Substitutions in a minibinder against a DNA gyrase inhibitor from Bacillota

Target, the DNA gyrase inhibitor (possibly a single domain of it): MNLKVEPLPPCRIAYVRRTGPYGSANAVAMEKVKEWARGQGLLDSSAVLFGIPQDNPQTTPPEQCRYDACIVIPEDYAIGDSASEAYIHEDYFAGGKYAVSIVRHTAEDIRQAWAEIFISLHNSGLQLDNKPIIERYKGELLEDDWCEICVPVL

Starting minibinder, 87 residues: SLTREEKKRIFQERIDLLKETAERVRKEAEEKNSPYLYIEVEIIEENIEFLEKLYKRGEYDLIFIDQVANRLAWMAAKLAILEAENN

The starting binder met the target with its second and third helices. Helix 2 lay along a target helix bearing A107, R111, W114, I119 and H122. Helix 3 crossed target F118, L128, I133 and E135 and reached the regions around target G23 and P57. All structures and outcomes here were computed, and none came from an assay. Each variant was compared with the reference, meaning the best design up to that point, initially the starting sequence.

1. Y36→F removed the hydroxyl from a helix 2 tyrosine that rested on target A107. With this substitution, the predictions suggested, the binder may well bind just as before, and the reference was kept. F36 still touched target A107, so the ring alone probably sufficed for that contact.

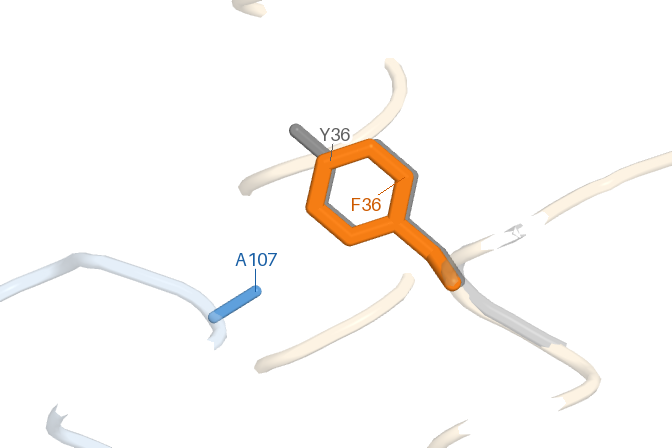
Y36→F beside target A107, with the old binder laid onto the new pose, the old side chain gray, the new one orange and the target residue blue. In every panel, a dashed line is a polar contact in that particular model; the discussion ignores those that don't recur across predictions.

2. V68→K replaced a helix 3 valine that leaned against target F118. The predicted outcome was a destabilized complex, and valine stayed. The lysine could not be placed reliably, so its contacts were unknown. A long, charged side chain plausibly fitted poorly where a compact, nonpolar one had met the aromatic ring.

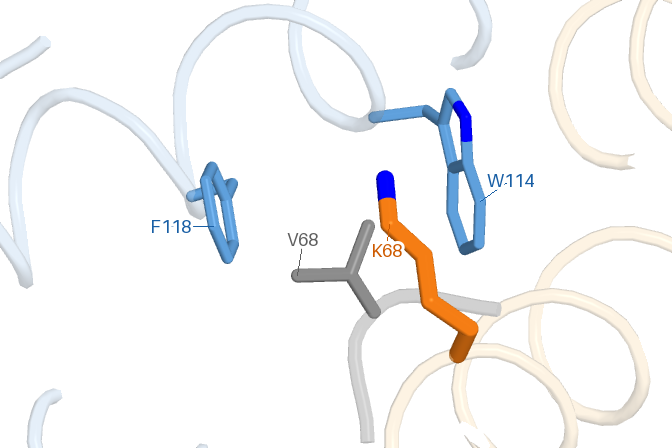
V68→K with target W114 and F118.

3. Q67→K changed a helix 3 glutamine that touched target L128. If it were made, binding would be expected to improve greatly, and this variant became the reference. K67 lay against target F118, L128 and I133 and hydrogen-bonded to the backbone of target K131. Nearby, binder N70 gained a hydrogen bond to the target D55 backbone, and binder R71 a salt bridge with target E135. Lysine probably suited the site because its methylenes could cover nonpolar side chains while its amine reached a backbone carbonyl.

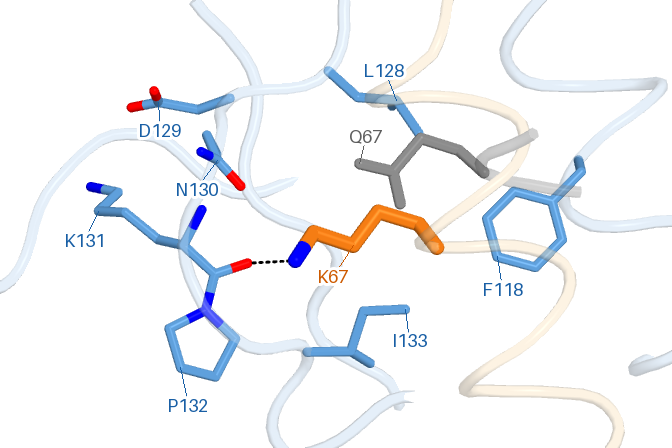
Q67→K with target F118 and the loop from L128 to I133.

4. N70→V replaced a helix 3 asparagine that hydrogen-bonded to the backbone of target P53 and D55. With valine, the binder was predicted to bind more avidly, and the substitution was carried forward alongside K67. V70 gave up those bonds and settled against target D55 and N56. Packing on this loop may have been worth more than hydrogen bonds, which must repay the cost of stripping water from polar groups.

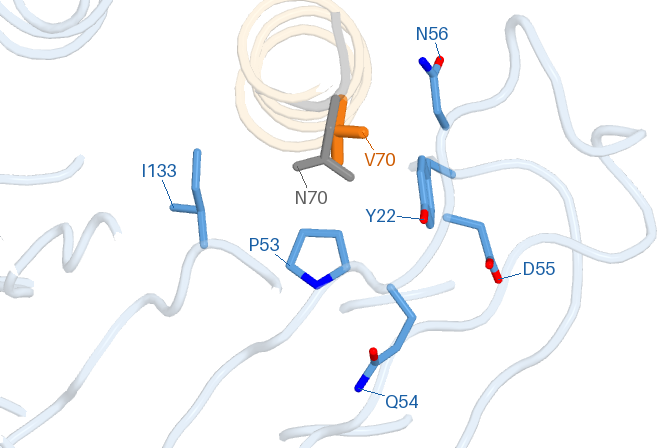
N70→V with target Y22, P53 through N56, and I133.

5. K67→E reversed the charge of the lysine that touched target F118, L128, N130 and I133 and bonded to the target K131 backbone. The computed outcome was a strongly destabilized complex, so K67 was retained. E67 touched only target L128 and I133, and binder F64 lost contact with target H122. Glutamate is shorter and cannot donate a hydrogen bond to a carbonyl, which likely explained much of the loss.

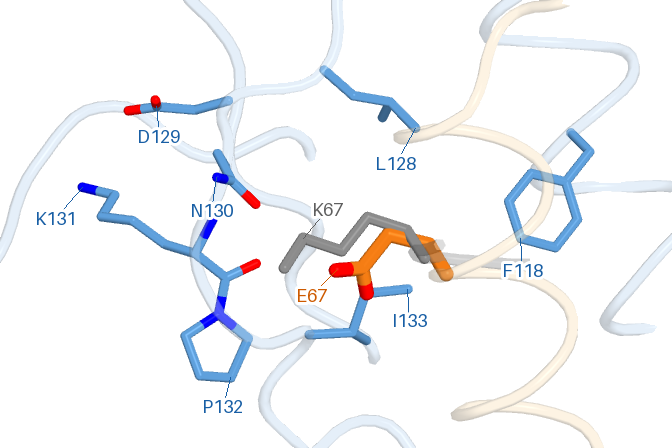
K67→E with target F118, L128, N130, K131 and I133.

6. A77→L enlarged a helix 3 alanine that sat against target Y22 and G23. Were this change made, predicted binding would be compromised, and it was not adopted. L77 touched only target G23, while binder I81 lost target S24. The space beside this loop was probably too shallow for leucine.

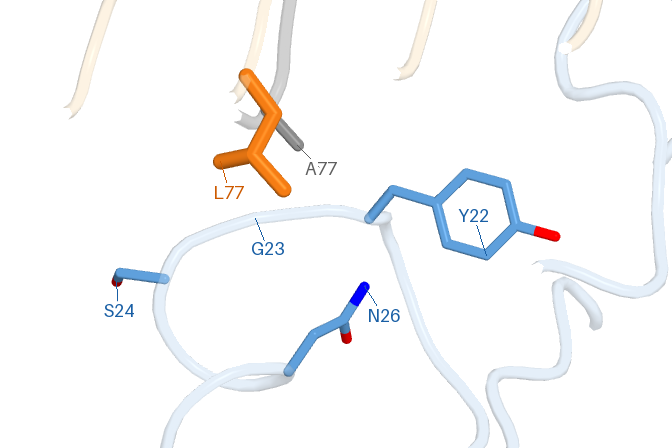
A77→L with target Y22, G23, S24 and N26.

7. W74→V removed a helix 3 tryptophan that contacted target Y22, N26, P53, Y67 and W114 and hydrogen-bonded to target E135. With valine, the modelled binder held the target about as before, and the reference kept W74. V74 reached only target P53. The contacts did not explain why losing so much packing mattered so little.

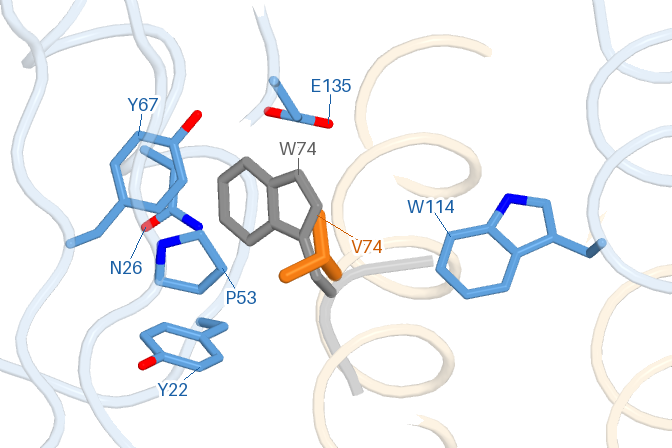
W74→V with target Y22, N26, P53, Y67, W114 and E135.

8. R57→K altered a helix 2 arginine that only grazed target H122. The predicted outcome was an essentially unchanged complex, and R57 remained. K57 made no persistent contact with the target, consistent with a peripheral position where either basic residue would serve.

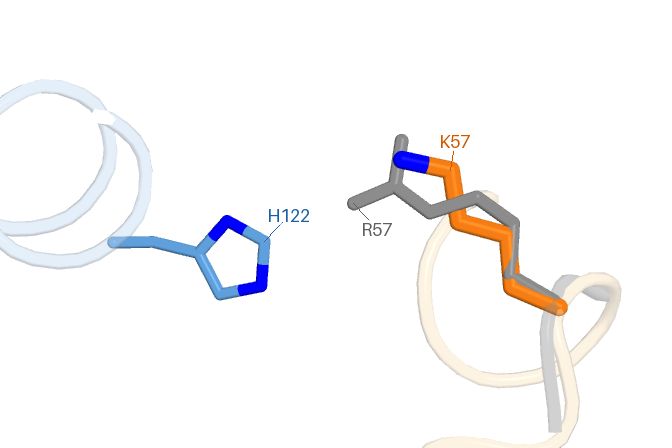
R57→K with target H122.

9. R71→G removed the side chain of a helix 3 arginine that lay against target W114, I117, F118 and I133 and hydrogen-bonded to the W114 backbone. If it were made, binding would probably be improved, according to the computation, and G71 joined K67 and V70 in the reference. Glycine only brushed target W114, F118 and I133. However, binder N47 now bonded to the target W114 backbone, binder V70 met target P53, and binder W74 packed against target E135. Taking a bulky, charged group out of a nonpolar patch may have let its neighbours seat better, outweighing glycine's usual cost in a helix.

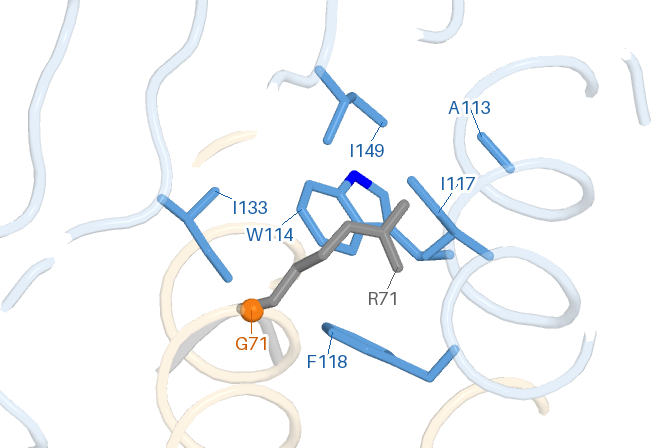
R71→G with target A113, W114, I117, F118, I133 and I149.

10. F50→K replaced a helix 2 phenylalanine that rested on target I119 and H122. With lysine there, the binder was expected to bind less avidly, so F50 was kept. K50 still touched target I119 and hydrogen-bonded to the target A115 backbone, but no longer met target H122. The new bond apparently did not make up for the lost aromatic packing.

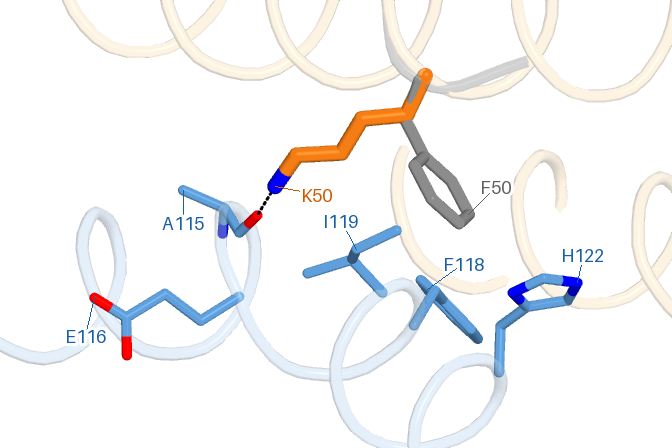
F50→K with target A115, E116, F118, I119 and H122.

11. D66→S shortened a helix 3 aspartate that hydrogen-bonded to target N56. The computed outcome left the complex about as stable as before, and the reference stood. S66 made only glancing contact with target N56, suggesting that the bond had contributed little, perhaps because water could take its place.

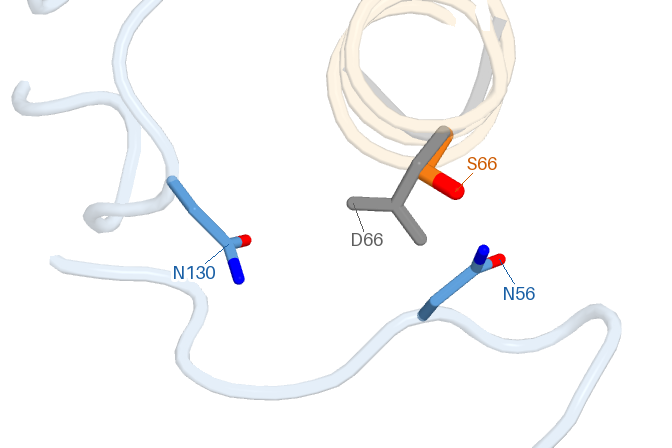
D66→S with target N56 and N130.

12. V70→H exchanged the valine, by then touching target P53 and N56, for a polar ring. If this substitution were made, binding would be expected to remain much the same, and V70 stayed. H70 hydrogen-bonded to the backbone of target P53 and D55 and lay against target D55, N56 and P132. Asparagine had made similar bonds yet ranked below valine, so the loop packing shared by valine and histidine seemed the more useful feature.

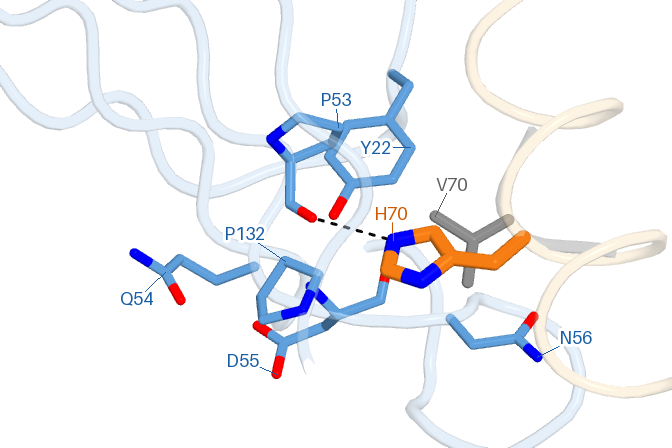
V70→H with target Y22, P53 through N56, and P132.

13. L17→Y changed a helix 1 leucine that touched target Q58. With tyrosine, the binder may well bind as before, judging by the prediction, and leucine was retained. Y17 kept the contact and hydrogen-bonded to the target P57 backbone, while binder R14 lost its backbone hydrogen bond to target Q58. The gain and loss may have cancelled.

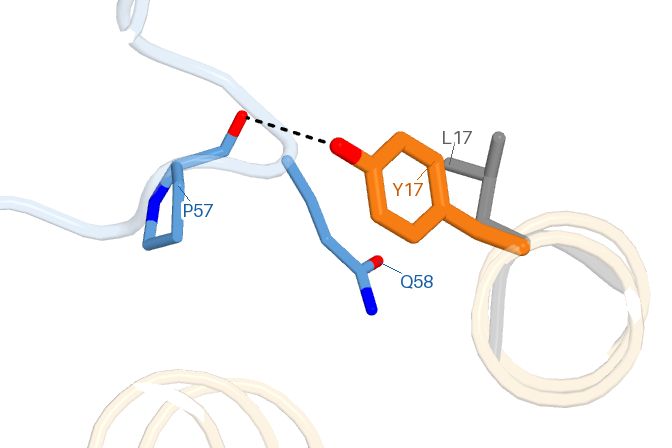
L17→Y with target P57 and Q58.

14. G71→D put a carboxylate where glycine had lightly touched target W114, F118 and I133. The modelled outcome was a less stable complex, and G71 remained. D71 pressed against those residues and hydrogen-bonded to target W114, while binder W74 lost target Y22 and N26. As with arginine, closer contact at this position came with weaker predicted binding, probably through buried charge, crowding or both.

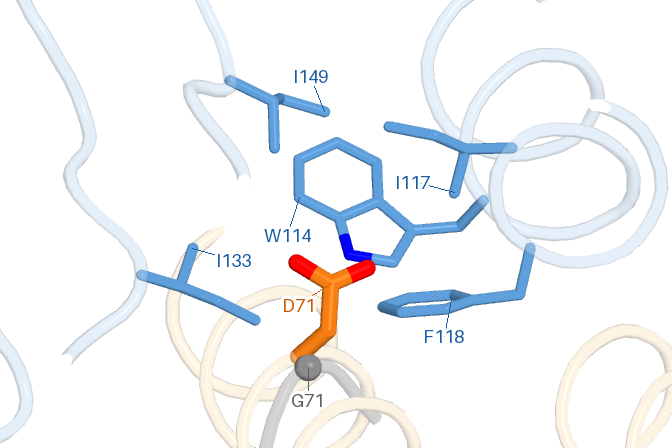
G71→D with target W114, I117, F118, I133 and I149.

15. L17→K made the helix 1 residue resting on target Q58 basic. Were it made, predicted binding would be essentially untouched, and the reference did not change. K17 still lay against target Q58 and hydrogen-bonded to its backbone, while binder E42 lost its salt bridge with target R111. Leucine, tyrosine and lysine all fared alike, which suggested a tolerant edge of the interface.

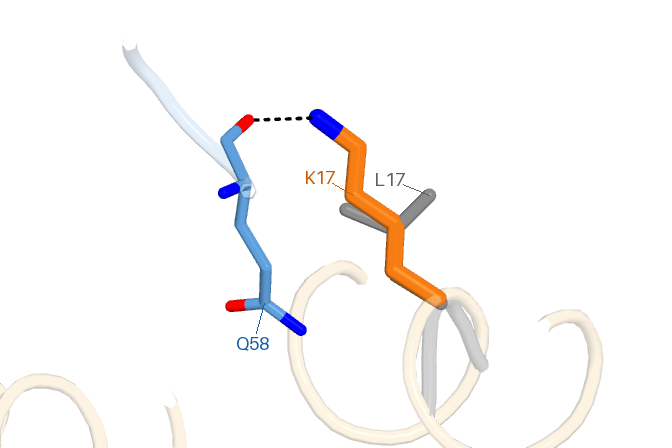
L17→K with target Q58.

The best design overall was variant 9, carrying Q67→K/N70→V/R71→G. Its predicted binding was far better than that of the starting binder, and its interface was modelled with confidence.

Final sequence: SLTREEKKRIFQERIDLLKETAERVRKEAEEKNSPYLYIEVEIIEENIEFLEKLYKRGEYDLIFIDKVAVGLAWMAAKLAILEAENN

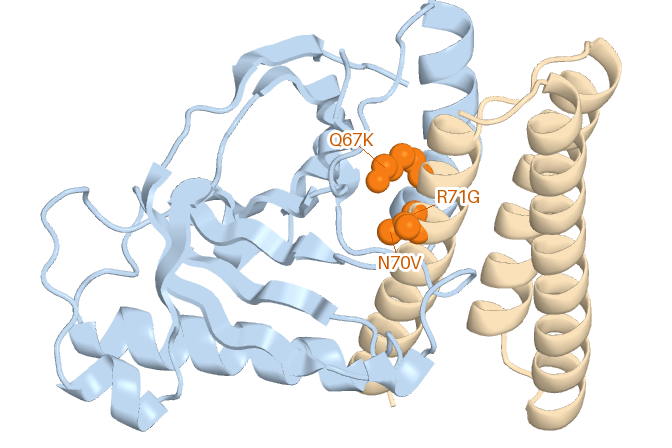
The whole final complex, with the target pale blue, the binder pale orange and the side chains that differ from the start as orange spheres.

For this target, the predictions favored a binder whose helix 3 fits closely over the nonpolar surface of target W114, F118, L128 and I133. Binder position 67 had the largest effect and favored lysine, which could span that surface and donate a hydrogen bond to the target K131 backbone. Glutamine and glutamate were both far poorer. Binder position 70 favored a side chain that packs against the target N56 loop, either valine or histidine. Binder positions 71 and 77 favored small residues, glycine over arginine or aspartate and alanine over leucine. Binder F50 and V68, facing the target helix, favored their nonpolar side chains over lysine.

Binder positions 17, 36, 57, 66 and even the extensively packed 74 tolerated the substitutions tried, so contacts alone were a poor guide to importance. The predictions argued against charge facing the nonpolar patch without a suitable partner, against bulk beside target Y22 and G23, and against trading good packing for a hydrogen bond.